User: The target is a MaoC-like domain-containing protein from Denitratisoma, possibly just one domain of it: MKYFEDIAVGQALTYPGRHEVTAAEIIRIAAEWDPQPFHLDEEAARLSIFGGLVASSVHLFAITSKLCHSDPEKWATVSALGMREIRSHAPARPGDRLEVRSICLDKRPSASRPGLGVVEFEVQLLNQKGEVLYAYVSAVLLRMRGQGD

The starting design is an 88-residue minibinder: SNLSYKELQARVDAAMEAGDYEAAFAVMKEMIRKGLHVRVTVPAEGDETNDEMYDRFKERMAALVAADDSGLFDSVEDLRKGLSHTFN

Predicted complex (target, then binder):
Amino acid sequence: MKYFEDIAVGQALTYPGRHEVTAAEIIRIAAEWDPQPFHLDEEAARLSIFGGLVASSVHLFAITSKLCHSDPEKWATVSALGMREIRSHAPARPGDRLEVRSICLDKRPSASRPGLGVVEFEVQLLNQKGEVLYAYVSAVLLRMRGQGD
Amino acid sequence: SNLSYKELQARVDAAMEAGDYEAAFAVMKEMIRKGLHVRVTVPAEGDETNDEMYDRFKERMAALVAADDSGLFDSVEDLRKGLSHTFN
Repeated sequence: MKYFEDIAVGQALTYPGRHEVTAAEIIRIAAEWDPQPFHLDEEAARLSIFGGLVASSVHLFAITSKLCHSDPEKWATVSALGMREIRSHAPARPGDRLEVRSICLDKRPSASRPGLGVVEFEVQLLNQKGEVLYAYVSAVLLRMRGQGD
Repeated sequence: SNLSYKELQARVDAAMEAGDYEAAFAVMKEMIRKGLHVRVTVPAEGDETNDEMYDRFKERMAALVAADDSGLFDSVEDLRKGLSHTFN
């Protein structure tokens, strides 16, 4: 169980899950959730500013969420508090191999809830070169050690 | 030094923006020695593509690692494991 005290500012958490992006997956997700030509049609994408098929932002968020759940250790999470500063830094393309990393940016005890603390993470979706494609800041409320369930 | 994670990260960002790879590398070493993750924004030089920016960044970091005598790195790969990057 990972508690508030187990998280260190500036240290990265790495996740074992990996995800390979395919053209078929890009098209399938876009057809339902974000039907832009450059996510659906390889010729239209080739003629676009992207120069080829690219994954939608909703697709990148879904992959990020999936890979965050690849952490084998449970977290003493009380509540998700929100997301901010969502950025699409670079596109994901067919053949990209993706992983997730989260970096603790800040932590503080909760002033209003004794025995709980707030932790903010930059959650990063990275390709095989270590380039960040998609990122956001996630805030969570965690239990401190020594608190009853 | 006694700088916080945010202050160290800000110094990396400023050095990279200035194209001062030696200053950036010095701060990155301190951060990695402390077990801190480094975020790197690589600014374009001229009309570089992202691939060209990556190759230049990698080449410059490899040269600094090769010249480094601190014993912290066996190769540029040890540096790269401690960082993630974006292009500007």

Where do they meet?

Reply: The target's site spans strand residues G10 to A12, R101, I103 to L105, E122, Q124 and L126, and loop residues V9, H89, A90 and Q128 to V132. All structures and effects of swaps here are inferred from a prediction model's scoring of the interface, not measured. Each candidate is compared with the parent sequence, the best design up to that point.

User: The first candidate has K34D and F87V. Binder K34, in helix 2, grazes target Q11, while F87, in strand 2, rests against target E131. What happens?

Reply: Predicted binding is weaker, and the model cannot place the binder reliably. Valine may be too short to cover E131, but the charge reversal at 34 could also contribute.

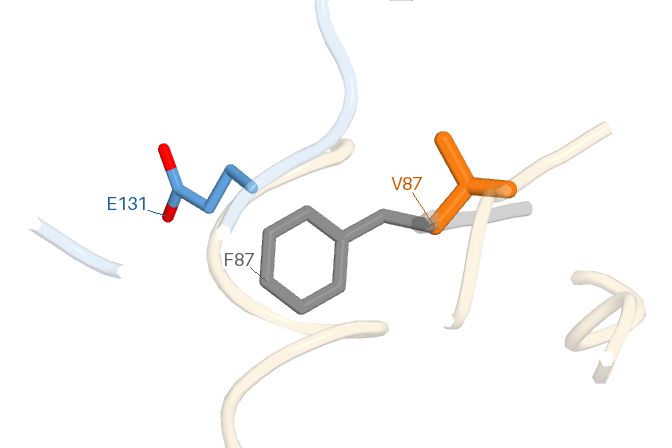
F87V beside target E131, with the old side chain gray, the new one orange and target residues blue. Each close-up shows one of several predicted models, with close polar atoms joined by dashes; the discussion ignores those that don't recur across predictions.

User: What about R39Y with F87M? Binder R39, in strand 1, forms a salt bridge with target E122, and F87 lies against target E131.

Reply: Predicted affinity falls sharply, with no dependable binding arrangement. Tyrosine cannot supply the charge for that salt bridge, though its effect is inseparable from the methionine's.

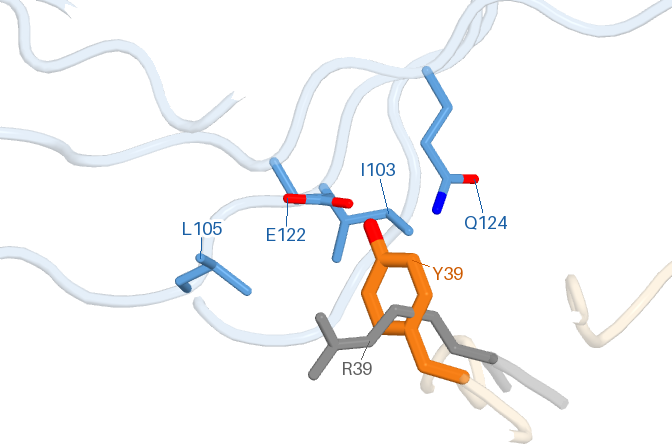
R39Y with target I103, L105, E122 and Q124.

User: And F87Q alone, changing the ring that meets target E131?

Reply: It is computed to be strongly unfavorable, and the binder's position becomes uncertain. Polar glutamine probably substitutes poorly for a hydrophobic side chain lying along the carbon stem of E131.

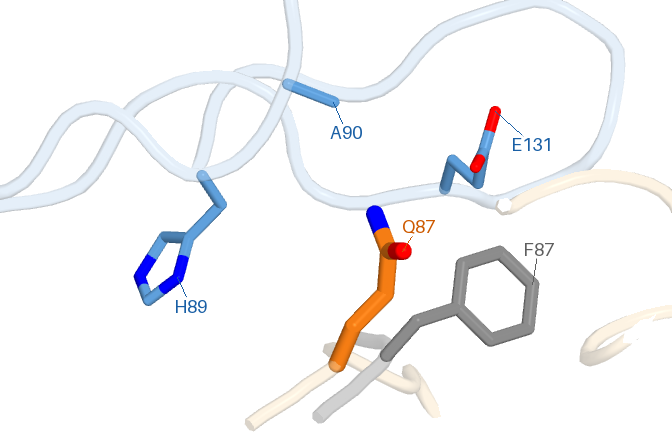
F87Q with target H89, A90 and E131.

User: Binder L36 sits in a loop against target G10. How does L36T fare?

Reply: Computed binding goes down a long way, and no trustworthy complex emerges. Threonine is shorter and branches next to the backbone, so it may miss G10 or distort the loop.

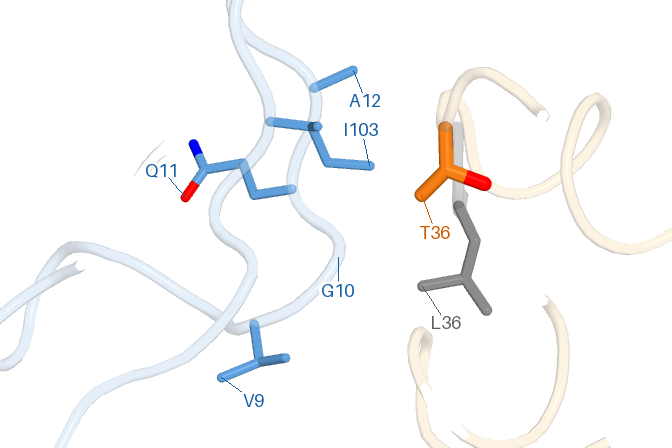
L36T with target V9 to A12 and I103.

User: Next are Y54S and L83A. Binder Y54, in helix 3, leans on target K129, and L83, in strand 2, hydrogen-bonds through its backbone to target R101.

Reply: This candidate is inferior by the score. S54 hydrogen-bonds to target E131 instead, A83 keeps the backbone bond, and the backbone of binder R80 also bonds to R101. The new bonds may not repay the lost ring against K129, although trimming L83 could cost something too.

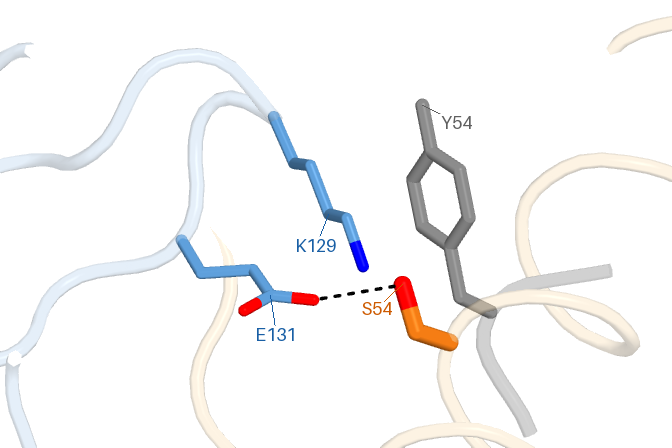
Y54S with target K129 and E131.

User: What do R33E and L36Q do together? Binder R33, in helix 2, has no lasting contact with the target, and L36 touches target G10.

Reply: Predicted binding is stronger, so this becomes the parent sequence. Q36 still meets G10, and E33 stays clear of the target. The contacts do not explain the gain.

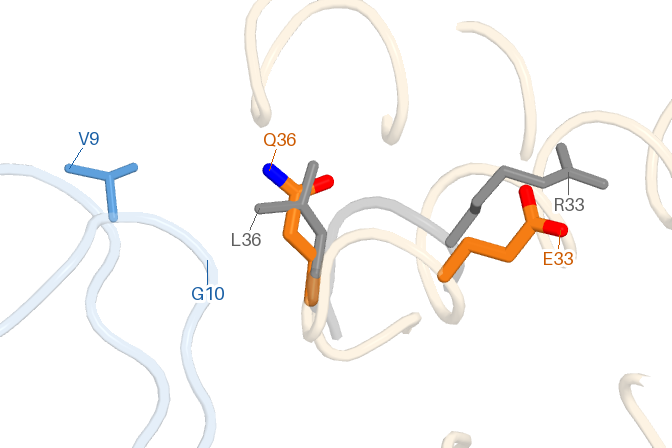
L36Q and R33E with target V9 and G10.

User: Consider N50R and K58L. Both binder positions lie in helix 3, and neither holds a consistent contact with the target.

Reply: Predicted affinity rises, and both swaps are carried forward. R50 forms a salt bridge with target E131, while L58 remains off the interface. A long, positive side chain reaching that acid is a plausible cause, but neither swap is tested alone.

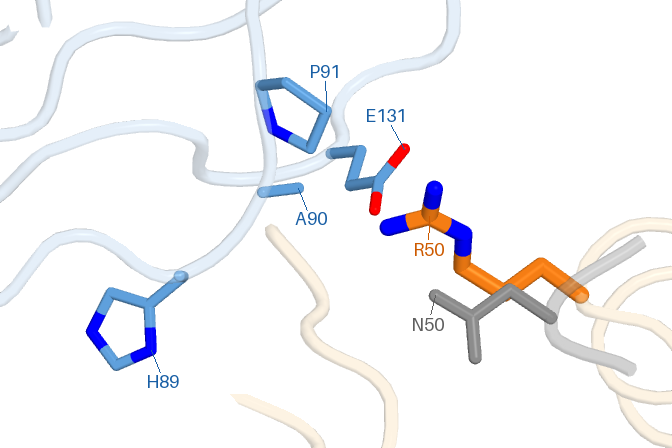
N50R with target H89, A90, P91 and E131.

User: What if R39D replaces the binder arginine paired with target E122?

Reply: Computed binding goes down. D39 hydrogen-bonds to target Q124 but puts a negative charge near E122. Exchanging attraction for repulsion likely outweighs the new bond.

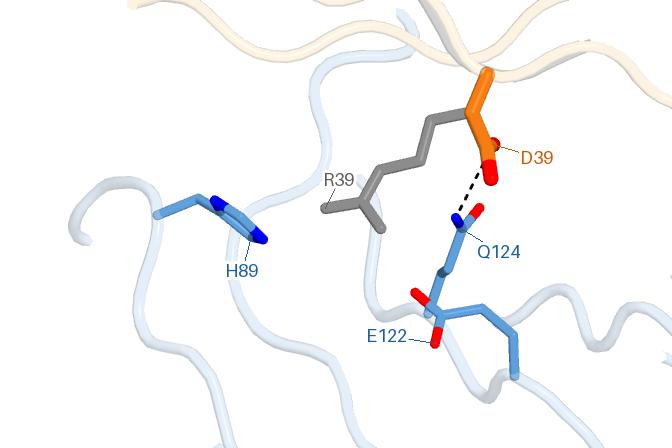
R39D with target H89, E122 and Q124.

User: Now K6P with H85N. Binder K6, in helix 1, brushes target L105. H85, in strand 2, pairs backbone to backbone with target G130 and V132, makes a further hydrogen bond to the G130 backbone, and nestles against G130 and E131.

Reply: The pair is far inferior by the score. N85 retains the backbone pairing but loses the further bond and the packing, and P6 no longer reaches L105. The missing histidine ring may matter, as may proline's tendency to disrupt helices.

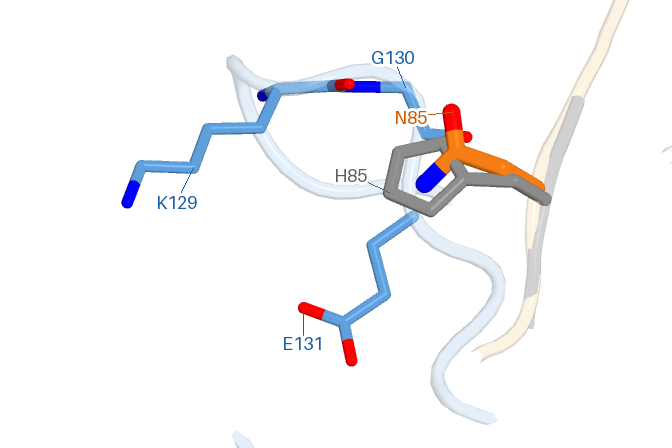
H85N with target K129, G130 and E131.

User: How about F87L, at the binder's contact with target E131?

Reply: Predicted binding is essentially unchanged, and the parent sequence stays. L87 also rests against E131, and binder R80 gains a hydrogen bond to the target K129 backbone. Given the glutamine result, a sizeable hydrophobic side chain seems to matter more here than aromaticity.

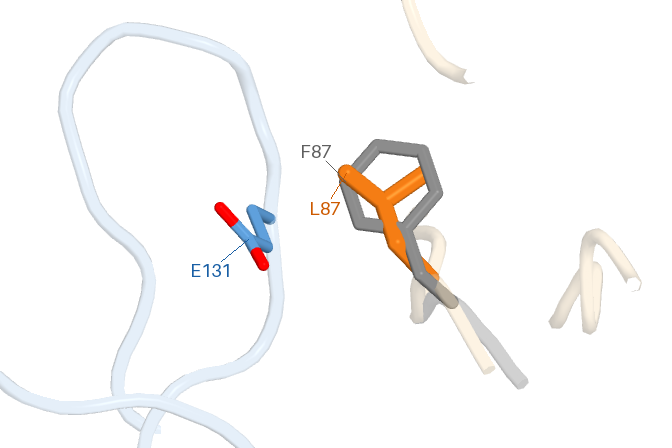
F87L with target E131.

User: Take H37S with L83D. Binder H37, in a loop, shares a backbone hydrogen bond with target G10, lies against A12, R101 and I103, and hydrogen-bonds to R101. The L83 backbone also bonds to R101.

Reply: Predicted affinity drops steeply, leaving the binder without a reliable placement. Serine is probably too small to fill the histidine's space, and a charge replacing hydrophobic L83 may add to the damage.

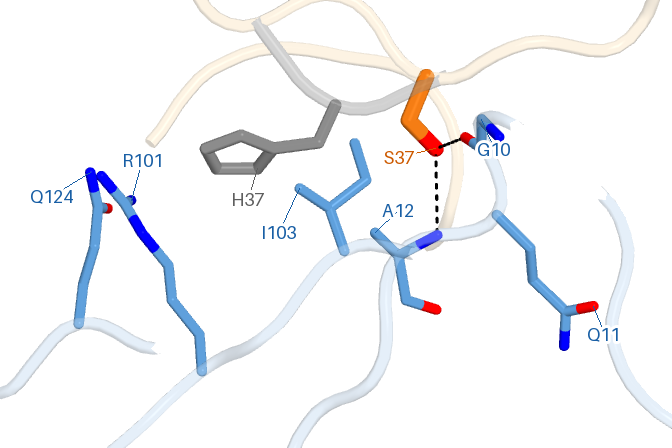
H37S with target G10 to A12, R101, I103 and Q124.

User: And R39A, at the salt bridge to target E122?

Reply: That is computed to be unfavorable. A39 loses touch with the target. Hydrogen bonds appear elsewhere, from the binder G35 backbone to the target A12 backbone, from R80 to the target K129 backbone, and from the K81 backbone to target R101, but apparently do not compensate. Since a neutral residue also loses ground, the salt bridge itself seems valuable.

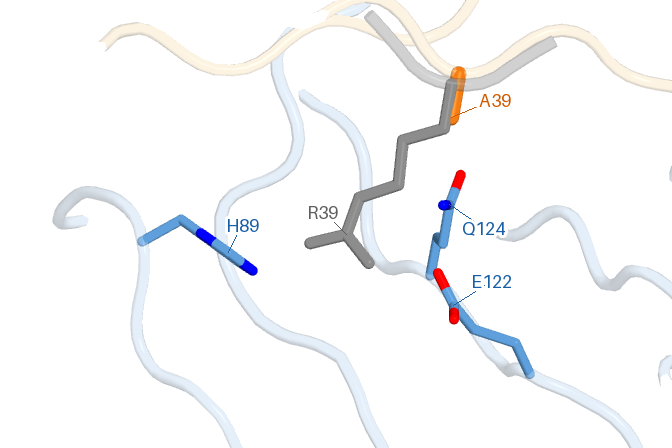
R39A with target H89, E122 and Q124.

User: What of L83Y and H85Q? Binder L83 has its backbone bond to target R101, and H85 has its backbone pairing, further bond and packing along target G130 to V132.

Reply: Predicted binding is much weaker. The backbone bonds of both positions survive, yet Q85, like N85, lacks the further bond and the packing. That repetition points toward the histidine side chain, although both replacements come with another swap.

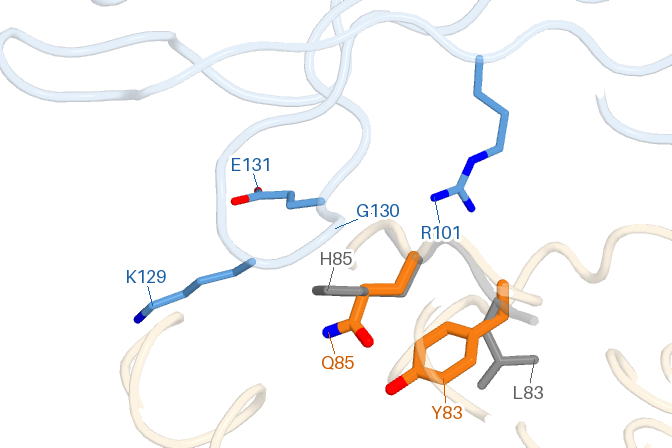
H85Q and L83Y with target R101, K129, G130 and E131.

User: Q36L restores the binder's original leucine where glutamine now touches target G10. Does it matter?

Reply: The two are about level by the score, so Q36 stays. Leucine makes the same contact, suggesting that either longer side chain fits where threonine does not. It also hints that R33E supplied the earlier gain, though the contacts offer no mechanism.

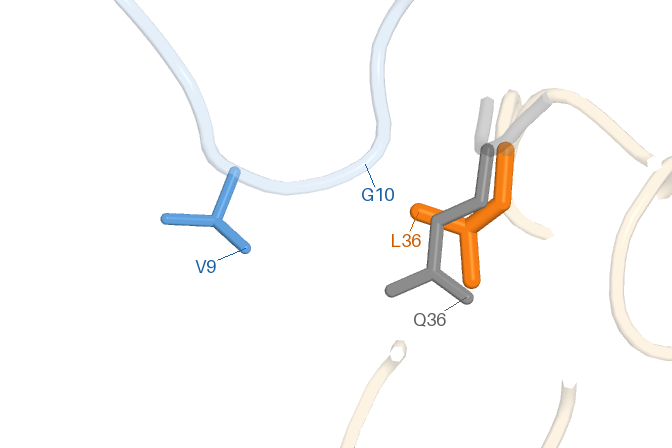
Q36L with target V9 and G10.

User: Binder G82, in helix 4, has no persistent target contact. What does G82H do?

Reply: It is computed to be favorable and joins the parent sequence. H82 only skims target R101, while binder R80 gains a hydrogen bond to the target K129 backbone. Replacing flexible glycine might steady this segment. The R80 bond is an incomplete explanation, since it also appears in candidates that do not improve.

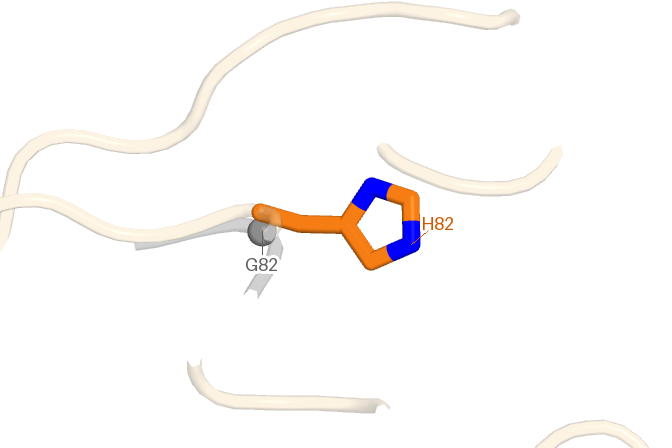
G82H, with no target residue near enough to be drawn.

User: Then Y5M with R80Y? Binder Y5, in helix 1, covers target V9, G10 and I103, and R80, in helix 4, bonds to the target K129 backbone.

Reply: Computed binding goes down heavily, and the model finds no convincing complex. Losing either the broad ring at 5 or the arginine's bond could be responsible.

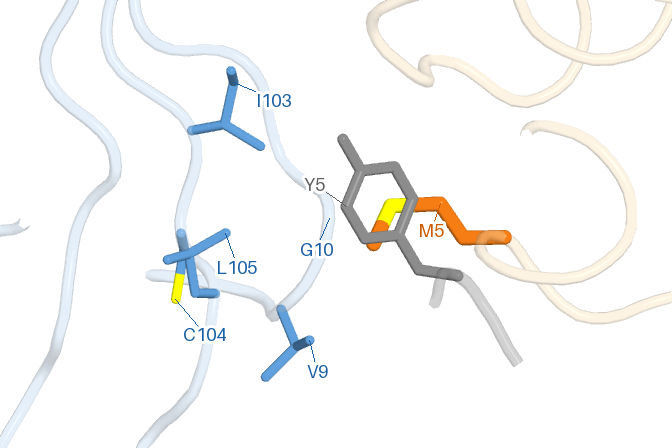
Y5M with target V9, G10 and I103 to L105.

User: What about Y5R alone, facing that same target patch of V9, G10 and I103?

Reply: By the score it is greatly inferior, with the binder's placement again in doubt. This nonpolar patch probably suits a flat aromatic ring better than a flexible, charged side chain.

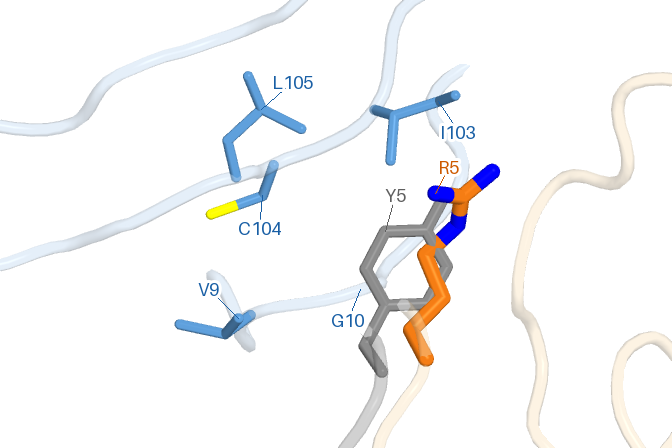
Y5R with target V9, G10 and I103 to L105.

User: How do H37R and L83N fare? Binder H37 bonds to the target G10 backbone and sits against A12, R101 and I103, while the L83 backbone bonds to R101.

Reply: Predicted affinity falls a great deal, and no arrangement is credible. Arginine may crowd the site and repel R101, but the polar swap at 83 prevents a clean attribution.

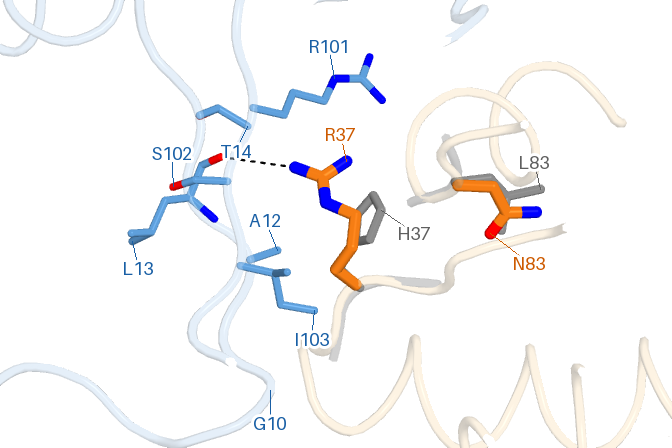
H37R and L83N with target G10, A12, L13, T14 and R101 to I103.

User: And H37D with K81P? Binder H37 has those same contacts, and K81, in helix 4, lightly touches target R101.

Reply: Predicted binding is far weaker. D37 forms a salt bridge with R101 and still meets A12, but loses the G10 bond and I103 contact. P81 still grazes R101. Binder K6 settles against target L105, while Y54 and R80 both let go of target K129. Charge pairing may be no substitute for the histidine's fit, or proline may disturb helix 4.

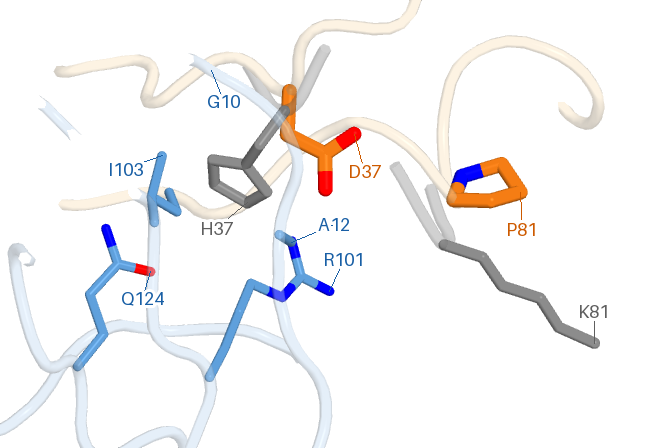
H37D and K81P with target G10, A12, R101, I103 and Q124.

User: Which design is best overall?

Reply: The one carrying R33E, L36Q, N50R, K58L and G82H. It is far superior to the start by the score, and its interface is predicted with confidence: SNLSYKELQARVDAAMEAGDYEAAFAVMKEMIEKGQHVRVTVPAEGDETRDEMYDRFLERMAALVAADDSGLFDSVEDLRKHLSHTFN

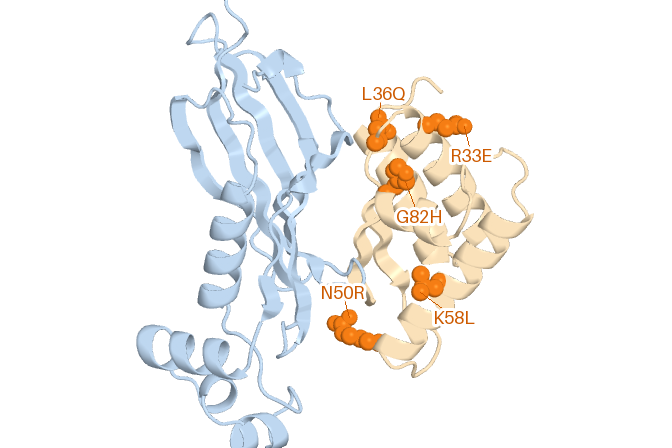
The final complex, with the target pale blue, the binder pale orange and side chains that differ from the start as orange spheres.

User: So what does this target want from a binder?

Reply: The predictions favor an aromatic ring at binder position 5 over target V9, G10 and I103, leucine or glutamine at 36 beside G10, and histidine at 37 against A12, R101 and I103. They favor arginine at 39 for target E122, histidine at 85 along target G130 to V132, and phenylalanine or leucine at 87 against E131. The cases for H37 and H85 rest on paired swaps.

The best model also has binder R50 paired with target E131, and D51, Y54 and R80 gathered around target K129. Binder S84 hydrogen-bonds to target Q124, and T86 touches target H89 and V132, though D51, S84 and T86 are never varied. H82 is favored over glycine despite making little contact.

The predictions argue against arginine at 5, threonine at 36, aspartate or alanine at 39, and glutamine at 87. Replacing L83 or putting proline at 6 or 81 looks risky, with less certain blame. In these models, a new hydrogen bond or salt bridge seldom makes up for losing a side chain that already fits.